The target is the fetuin-A-type cystatin domain of antihemorrhagic factor cHLP-B, from the snake Gloydius brevicauda. The site spans a stretch of beta strand and the helices and loops around it, and the binder is an antibody Fv.

Target sequence: HHLQSHVDCNGEDAEKWADMAVHYINEHNLHGYKQVFNVINEIHVLPRRPRGKIIILELKLLETECHVLDPTPVENCTVRPPHYHAVEGDCDVKILHDEGVDKVIGAKCH

Starting binder: VH: QVQLVQSGAEVKKPGASVKVSCKAFGYTFTTNGIHWVRQAPGQGLEWVGWINPRIGYANYAQKFQGRVTMTRDTSISTAYMELSRLRSDDTAVYYCARRTLIGYTIDIWGQGTMVTVSS VL: DIQMTQSPSSVSASVGDRVTIACRASESISKKLNWYQQRPGKAPQLLIYAASTLQSGVPSRFSGSGSGTDFTLTINSLQPEDFATYYCQQGWSSPGTFGGGTKLEIK

Computed backbone of the complex, before any changes:
């Protein structure tokens, strides 16, 4: 299969997908700390039969000191760098694009 | 059209502080990290730190810990770098620079702000 | 931090020459290497990202190659506007570290 491997580094789609991914991860994280966006390592776009596409984001996130059950908005959370080795999470997030709608369908973090 | 515009040159005495501004135009300011890089006369590029404008998180090179503060005001699309307890070897051009969303690539540089520290 | 070692520190060349500049990372950075050009008195500008991809508007006489720890920037058929200082930068991890620079001077 031919893969679309080139996505605009600052396109509106990349921004939208990163935001969706981070919100999904924080909503589905049962035992951990809220994460904030740091950088996209890669974006892969795969065709899906019979229609649509799967967008795979490889993300680096930064862990905050706010537990996921903490009602504090993530914007007010302190990033956790107790040793100047920021606690980074590597996550792969899958987004289904179908009929003009994007939906996160899964995430796997290290 | 995308550009970063910095505040004007500053002359300071040792022990003072300087605050350099960096205003973004032509894109959504909170989307991209803003890096600060300095260059002493005749020298190479030295990373000072960066800020995530969306959440205000900043990270600094170890050399500058305790002396530098990076902030932003999202209502005017402006990032700031404040360096305190200035000394003569802080004399440099200070650049703000936009990081792309993918990787740590810098695609847009401000014009630079010369900061001169002399007694 | 990942250290970036650039060589040579300076080179003298003539218009029309081919010049190669090397950059080495202290650990693997995959293809996450960027090249910047800085003309005297100006801010740096992005030339190449992801080791080999030319930024929009960059002439085809510039090329980049490498993966892992060893990277090169090549300028074919130098033009007068190419006399500048060139920096590599790793784009793999924070902080994105710069090489020491290579000053390309007219002979």
């Amino acid at each position: 299969h031919h893969l679309q491997s080139h996505v605009d580094c600052n396109g509106e789609d990349a921004e939208k997908w990163a935001d969706m991914a981070v919100h999904y991860i924080n909503e589905h994280n049962l035992h951990g700390y809220k994460q904030v966006f740091n950088v996209i390592n890669e974006i892969h776009v795969l065709p899906r039969r019979p229609r649509g596409k799967i967008i795979i984001l490889e993300l680096k996130l930064l862990e905050t000191e706010c537990h996921v059950l903490d009602p504090t908005p993530v914007e007010n959370c302190t990033v956790r760098p107790p040793h100047y080795h920021a606690v980074e999470g590597d996550c792969d997030v899958k987004i289904l694009h179908d009929e003009g709608v994007d939906k996160v369908i899964g995430a796997k973090c290290h | 059209q995308v550009q970063l515009v910095q505040s004007g040159a500053e002359v300071k005495k040792p022990g003072a502080s300087v605050k350099v501004s960096c205003k973004a135009f032509g894109y959504t300011f909170t989307t991209n990290g803003i890096h600060w890089v300095r260059q002493a006369p005749g020298q190479g590029l030295e990373w000072v730190g960066w800020i995530n404008p969306r959440i205000g998180y900043a990270n600094y090179a170890q050399k500058f810990q305790g002396r530098v503060t990076m902030t932003r005001d999202t209502s005017i699309s402006t990032a700031y770098m404040e360096l305190s307890r200035l000394r003569s070897d802080d004399t440099a051009v200070y650049y703000c620079a936009r990081r792309t969303l993918i990787g740590y690539t810098i695609d847009i540089w401000g014009q630079g702000t010369m900061v001169t520290v002399s007694s | 931090d990942i250290q970036m070692t650039q060589s040579p520190s300076s080179v003298s060349a003539s218009v029309g020459d081919r010049v190669t500049i090397a950059c080495r990372a202290s650990e693997s950075i995959s293809k996450k290497l960027n090249w910047y050009q800085q003309r005297p008195g100006k801010a740096p500008q992005l030339l190449i990202y992801a080791a080999s991809t030319l930024q929009s508007g960059v002439p085809s006489r510039f090329s980049g190659s490498g993966s892992g720890t060893d990277f090169t920037l090549t300028i074919n058929s130098l033009q007068p506007e190419d006399f500048a200082t060139y920096y590599c930068q790793q784009g793999w991890s924070s902080p994105g570290t710069f090489g020491g620079g290579t000053k390309l001077e007219i002979k």

Numbering is sequential along each chain. Binder residues are marked heavy or light, and all others are the target's. Structures and binding outcomes alike are computed, not measured, and rest on how a prediction model judges the interface.

At the start, heavy CDR-H3 lies along the target strand from F37 to I43. Heavy CDR-H1 meets N10 and E15, heavy CDR-H2 reaches V36, E75 and V79, and the light chain touches N41, E42 and K60.

Trial 1 changes L to I at heavy position 101. The leucine rests against A14, E15 and F37, and its backbone hydrogen-bonds to N10 and I40. This binder probably binds more weakly than the running best, as modelled, so leucine stays. The pose shifts and those backbone bonds disappear, perhaps because isoleucine branches so close to the main chain.

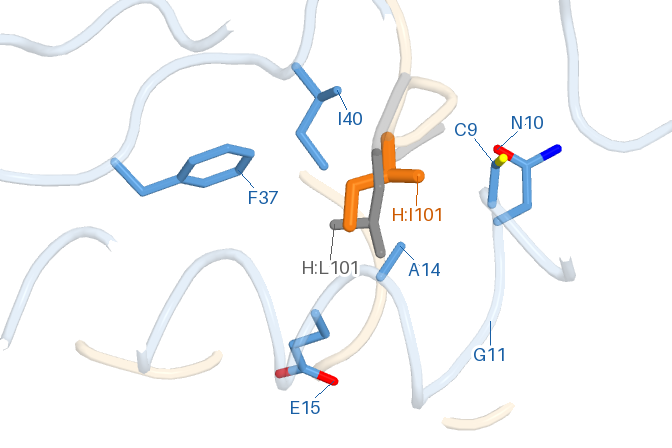
Heavy L to I at position 101, with the old side chain gray, the new one orange and target residues, including A14, E15, F37 and I40, blue. Dashes in these pictures mark polar contacts in a single prediction; the text follows the consensus of the predictions, so the two can differ.

Trial 2 changes N to W at heavy position 32, where asparagine hydrogen-bonds to N10. The variant is predicted to lose affinity and is set aside. Tryptophan leans on N10 without bonding to it, and heavy T28 picks up E15. A bulky ring may be a poor exchange for a polar partner here.

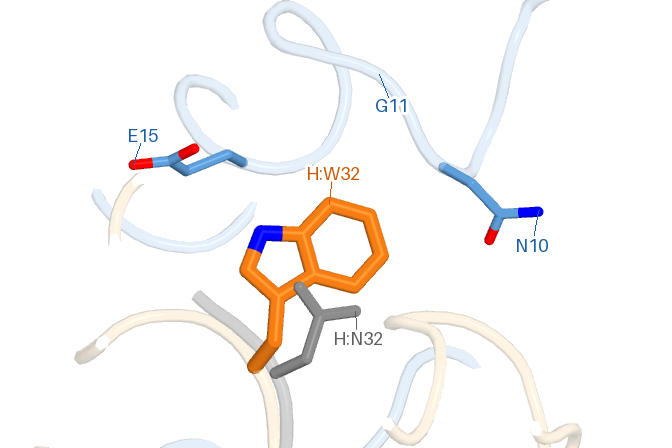
Heavy N to W at position 32, beside target N10, G11 and E15.

Trial 3 changes T to N at heavy position 31, which touches and hydrogen-bonds to E15. Set against the running best, the variant is predicted to bind about the same, and threonine stays. Asparagine makes the same contacts, so either small polar side chain seems to serve.

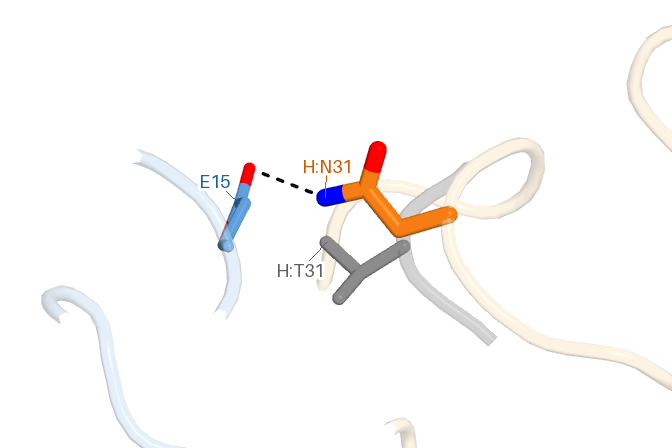
Heavy T to N at position 31, beside target E15.

Trial 4 changes Y to F at heavy position 104. The tyrosine hydrogen-bonds to N38 and lies against V39. We'd expect this variant to bind far more weakly than the running best, and it is dropped. No reliable pose emerges, so its contacts cannot be read. Only a hydroxyl is removed, which suggests that a polar tip matters here.

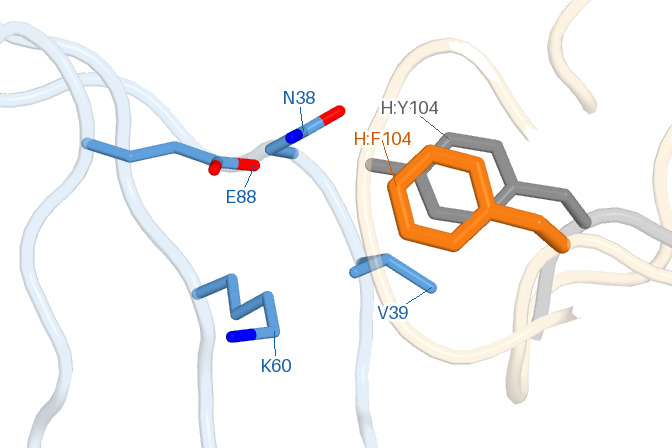
Heavy Y to F at position 104, with target N38, V39, K60 and E88.

Trial 5 changes R to L at heavy position 54, where arginine forms a salt bridge with D19. Introducing leucine raises predicted affinity, and this becomes the running best. Leucine settles against E75, while heavy I55 gains V79 and heavy R99 gains V39. A compact nonpolar side chain may seat the loop well enough to outweigh the lost salt bridge.

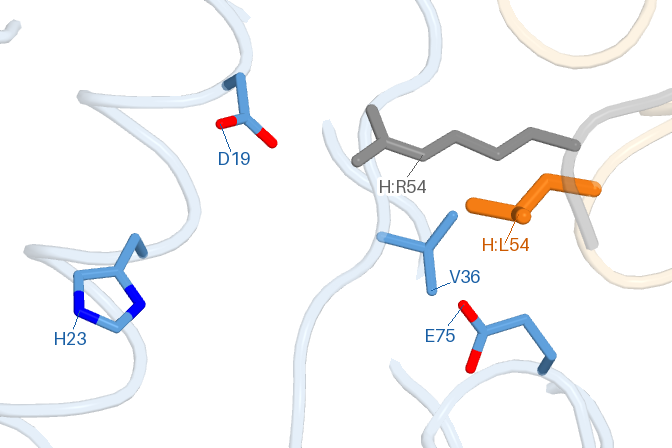
Heavy R to L at position 54, with target D19, H23, V36 and E75.

Trial 6 changes I to V at heavy position 55, which now touches C77 and V79. This binder is predicted to bind more strongly than the running best and replaces it. Valine nestles among V36, V74 and V79, and heavy L54 also reaches V74. Being one carbon smaller probably lets it fit this hydrophobic patch more closely.

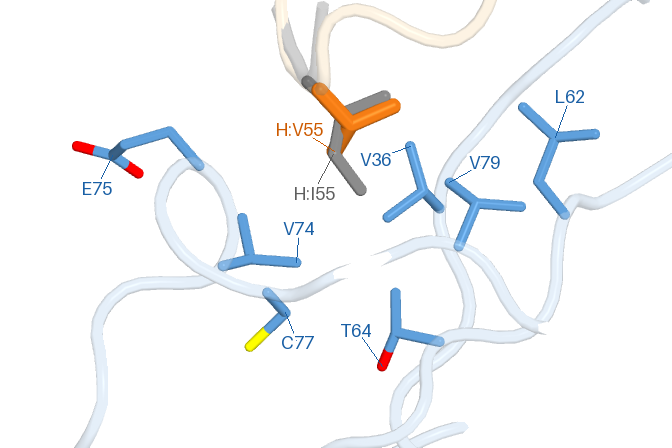
Heavy I to V at position 55, near target V36, V74, C77 and V79.

Trial 7 changes L to I at heavy position 101, now with the altered CDR-H2. The leucine contacts N10, A14, E15 and F37, with backbone bonds to C9, N10 and I40. The variant roughly keeps its predicted affinity, and leucine stays. Isoleucine preserves those bonds and adds side-chain contact with I40. The contrast with trial 1 suggests that branching is tolerated when the backbone pairing survives.

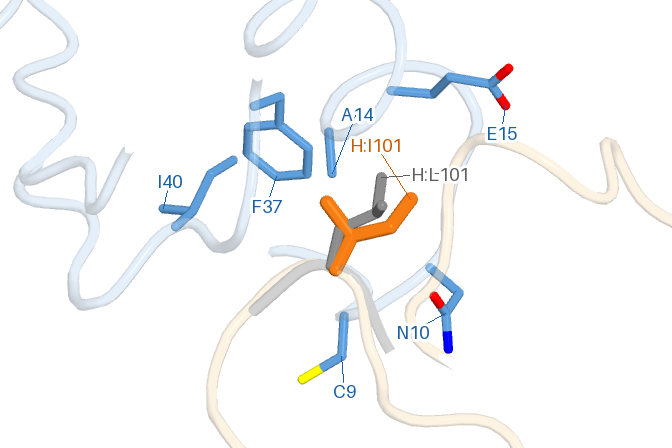
Heavy L to I at position 101, among target C9, N10, A14, E15, F37 and I40.

Trial 8 changes R to L at heavy position 99. The arginine hydrogen-bonds to the side chain and backbone of N38 and touches V39. Compared with the running best, the variant is predicted to bind slightly more weakly and is not kept. Leucine finds no lasting contact. Losing the N38 bonds probably explains the cost, though they appear to contribute only modestly.

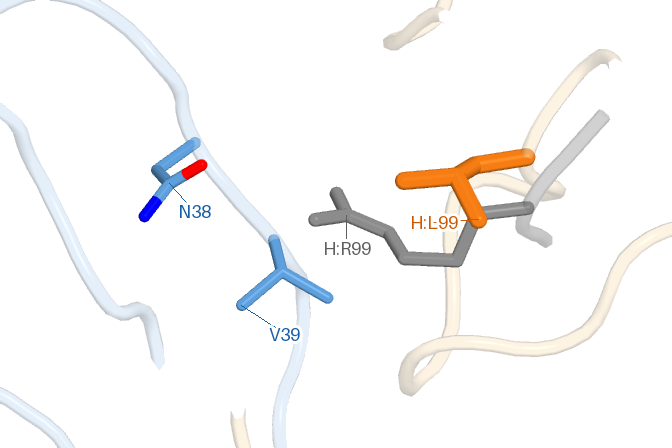
Heavy R to L at position 99, beside target N38 and V39.

Trial 9 combines heavy changes of L to I at position 54, R to L at 99 and L to M at 101. Beforehand, heavy L54 touches V74, heavy R99 holds N38, and heavy L101 sits against A14, E15 and F37. We'd expect weaker binding than the running best's, so none is kept. Isoleucine moves to V36, leucine only grazes N10, and methionine retains most of the old contacts, but the loop's backbone pairing with C9 is lost. The cost cannot be pinned on any one change.

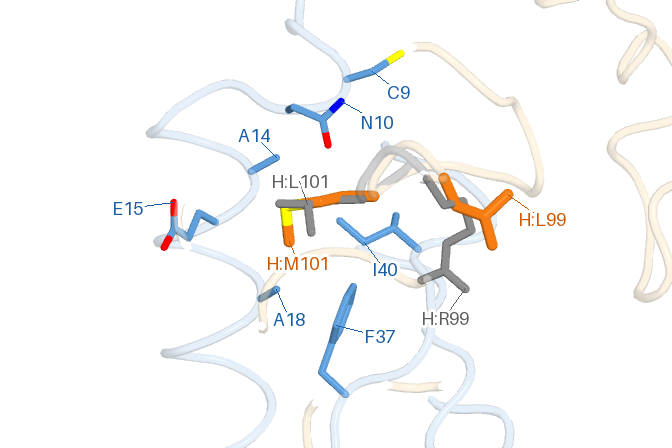
Heavy L to M at position 101 and R to L at 99, near target C9, N10, A14, F37 and I40.

Trial 10 changes L to R at heavy position 54, where leucine touches V74. Restoring arginine lowers predicted affinity, and leucine stays. Arginine forms a salt bridge with E75, but heavy N32 lets go of N10 and CDR-H3 loosens at C9. Together with trial 5, this suggests that nonpolar fit is worth more here than pairing with either acidic residue.

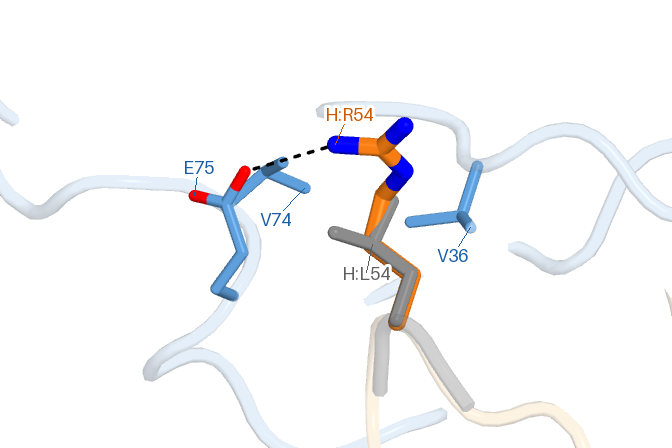
Heavy L to R at position 54, with target V36, V74 and E75.

Trial 11 makes heavy changes of V to I at position 55, T to Y at 100 and D to G at 107. The valine sits among V36, V74 and V79, the threonine touches C9, and the aspartate brushes N10. This binder is modelled as binding more weakly than the running best and is set aside. Isoleucine trades V74 for C77, tyrosine lies on N10, glycine makes no lasting contact, and heavy R99 loses a bond to N38. Undoing trial 6 plausibly contributes, though the changes are not separated here.

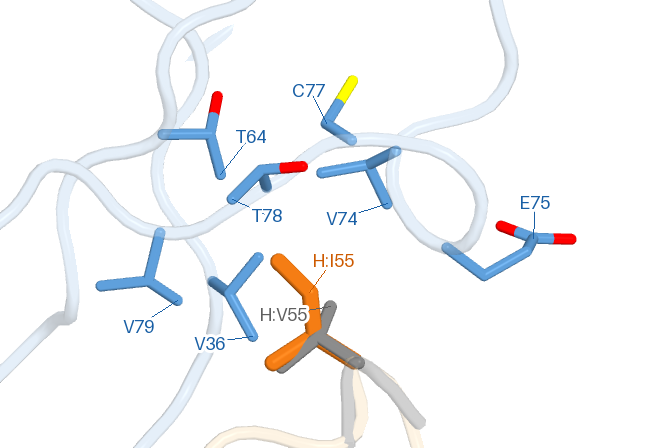
Heavy V to I at position 55, near target V36, V74, C77 and V79.

Trial 12 makes heavy changes of L to R at position 54, L to V at 101 and I to N at 102. Heavy L54 touches V74, heavy L101 meets A14, E15 and F37, and heavy I102 lies against C9, A14, I40 and I43. The variant suffers a large predicted loss of affinity and is dropped. Its pose is too uncertain to interpret. Stripping nonpolar surface from CDR-H3 may compound the cost already seen for arginine at heavy 54.

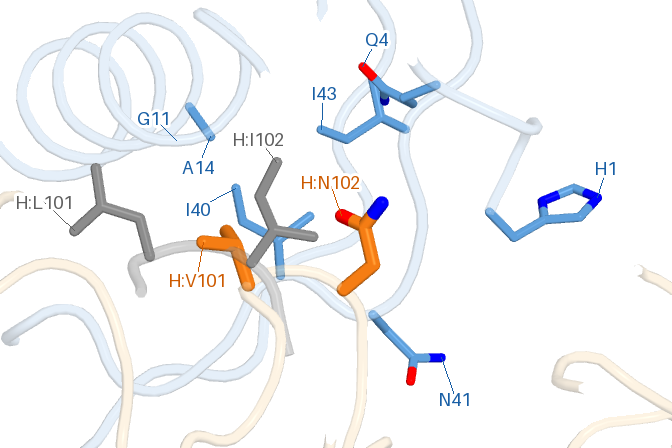
Heavy L to V at position 101 and I to N at 102, near target A14, I40, N41 and I43.

Trial 13 changes K to R at light position 32. The lysine forms a salt bridge with E42 and hydrogen-bonds to the N41 backbone. The variant and the running best are predicted to bind about equally, so lysine stays. Arginine reproduces both interactions, suggesting that either positive side chain will do.

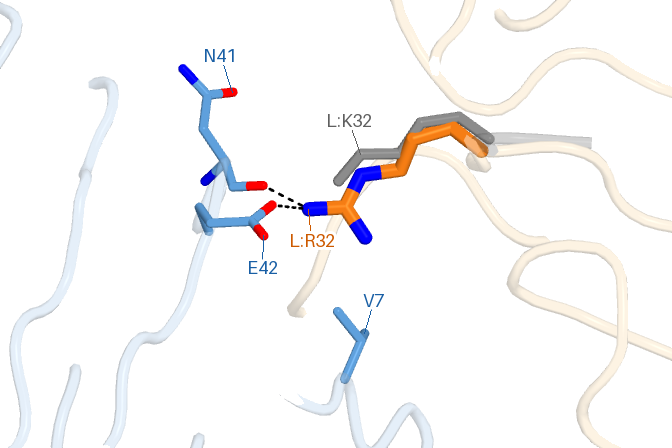
Light K to R at position 32, with target V7, N41 and E42.

Trial 14 changes N to R at heavy position 32, N to L at heavy 52 and P to S at light 95. Heavy N32 bonds to N10, heavy N52 bonds to the F37 backbone and touches L62, and the proline has no regular target contact. We'd expect stronger binding than the running best's, and all three changes are carried forward. Arginine forms a salt bridge with E15, leucine rests on N38, and serine stays off the target. Heavy T31 and heavy Y104 regain bonds to E15 and N38, respectively. Charge pairing at E15 is a plausible contributor, but no variant isolates it.

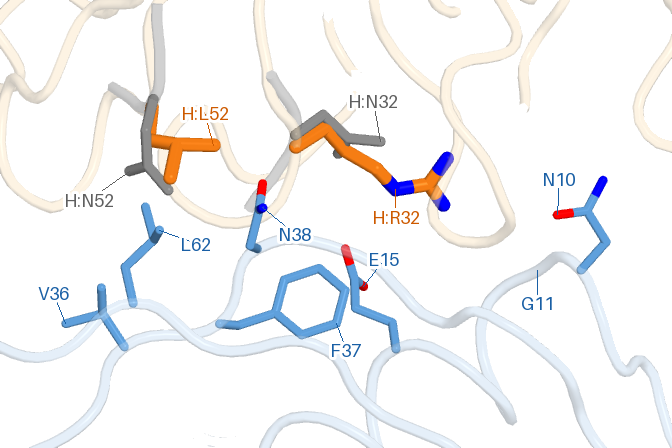
Heavy N to L at position 52 and N to R at 32, near target N10, E15, F37, N38 and L62.

Trial 15 makes heavy changes of I to N at position 102, G to R at 103 and I to L at 106. Heavy I102 contacts C9, N10, I40 and I43, the glycine pairs with the I40 backbone, and heavy I106 has no lasting contact. Introducing these changes lowers predicted affinity, and none is kept. Asparagine touches only D8, and leucine remains out of contact. Arginine keeps the backbone pairing and bonds to N41, but comes close to the positive K60. Lost hydrophobic contact and charge repulsion may both count, as may the loss of heavy R32's salt bridge.

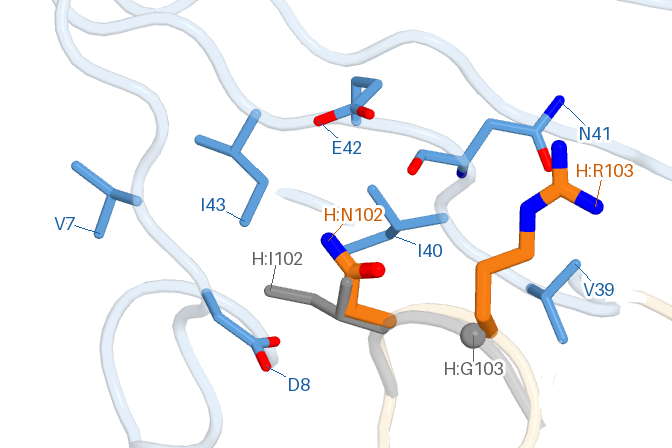
Heavy I to N at position 102 and G to R at 103, near target D8, I40, N41 and I43.

Trial 16 makes heavy changes of R to Q at position 99, T to R at 100 and L to I at 101. Heavy R99 bonds to N38, heavy T100 skims N10, and heavy L101 lies against A14, E15 and F37. This binder is predicted to bind about as strongly as the running best, which stays. Glutamine hardly reaches N38 and V39, the new arginine forms a salt bridge with D8, and isoleucine retains the I40 pairing. Gains and losses may simply cancel.

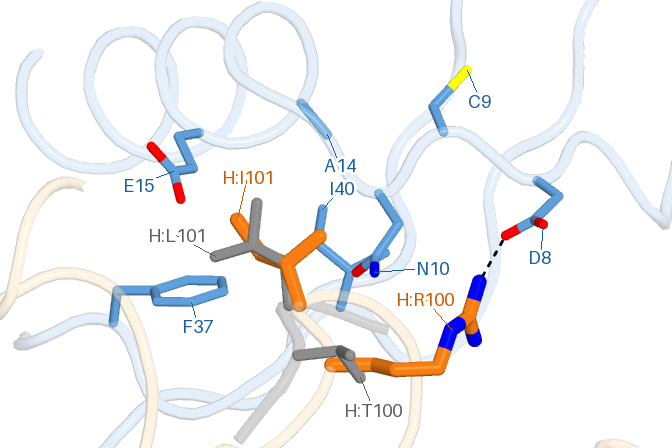
Heavy L to I at position 101 and T to R at 100, near target D8, N10, A14, F37 and I40.

Trial 17 changes Y to R at heavy position 104, where tyrosine bonds to N38 and touches V39. The variant keeps about the same predicted affinity, and tyrosine stays. Arginine reaches E88 for a salt bridge, while heavy T31 and heavy R32 lose their bonds to E15. Read with trial 4, this suggests a need for a polar end more than for a ring, although the surrounding designs differ.

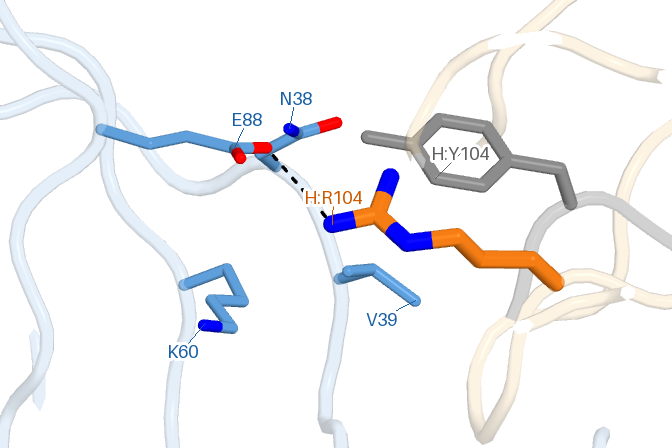
Heavy Y to R at position 104, with target N38, V39, K60 and E88.

The best design overall comes from trial 14 and is predicted to bind far better than the start, with a confidently modelled interface. It carries heavy R32, L52, L54 and V55, together with light S95.

Final binder: VH: QVQLVQSGAEVKKPGASVKVSCKAFGYTFTTRGIHWVRQAPGQGLEWVGWILPLVGYANYAQKFQGRVTMTRDTSISTAYMELSRLRSDDTAVYYCARRTLIGYTIDIWGQGTMVTVSS VL: DIQMTQSPSSVSASVGDRVTIACRASESISKKLNWYQQRPGKAPQLLIYAASTLQSGVPSRFSGSGSGTDFTLTINSLQPEDFATYYCQQGWSSSGTFGGGTKLEIK

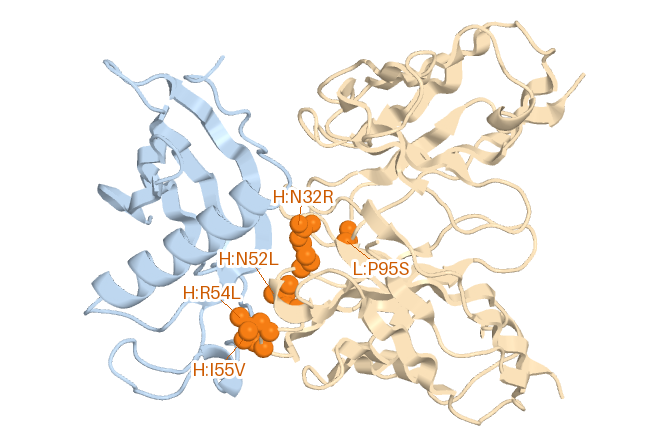
The whole final complex, with the target pale blue, the binder pale orange and side chains that differ from the start as orange spheres.

The predictions favor a heavy CDR-H3 that pairs its backbone with target I40 through heavy 101 and 103. Heavy 101 suits leucine against A14 and F37, or isoleucine where the pairing holds, and heavy 102 appears to want a hydrophobic side chain against C9, I40 and I43. The clearest individual gains come from leucine at heavy 54 and valine at heavy 55, facing the patch around V36, V74, E75 and V79.

Around that core they favor polar partners: a small hydrogen-bonding residue at heavy 31 for E15, a positive charge at light 32 for E42, and tyrosine or arginine at heavy 104. Arginine at heavy 99 helps modestly at N38. Heavy R32, heavy L52 and light S95 are supported only as a set.

They disfavor phenylalanine at heavy 104, tryptophan at heavy 32 and arginine at heavy 54, even though that arginine forms a salt bridge. Asparagine at heavy 102 and arginine at heavy 103, near K60, also look best avoided, though both appear only alongside other changes.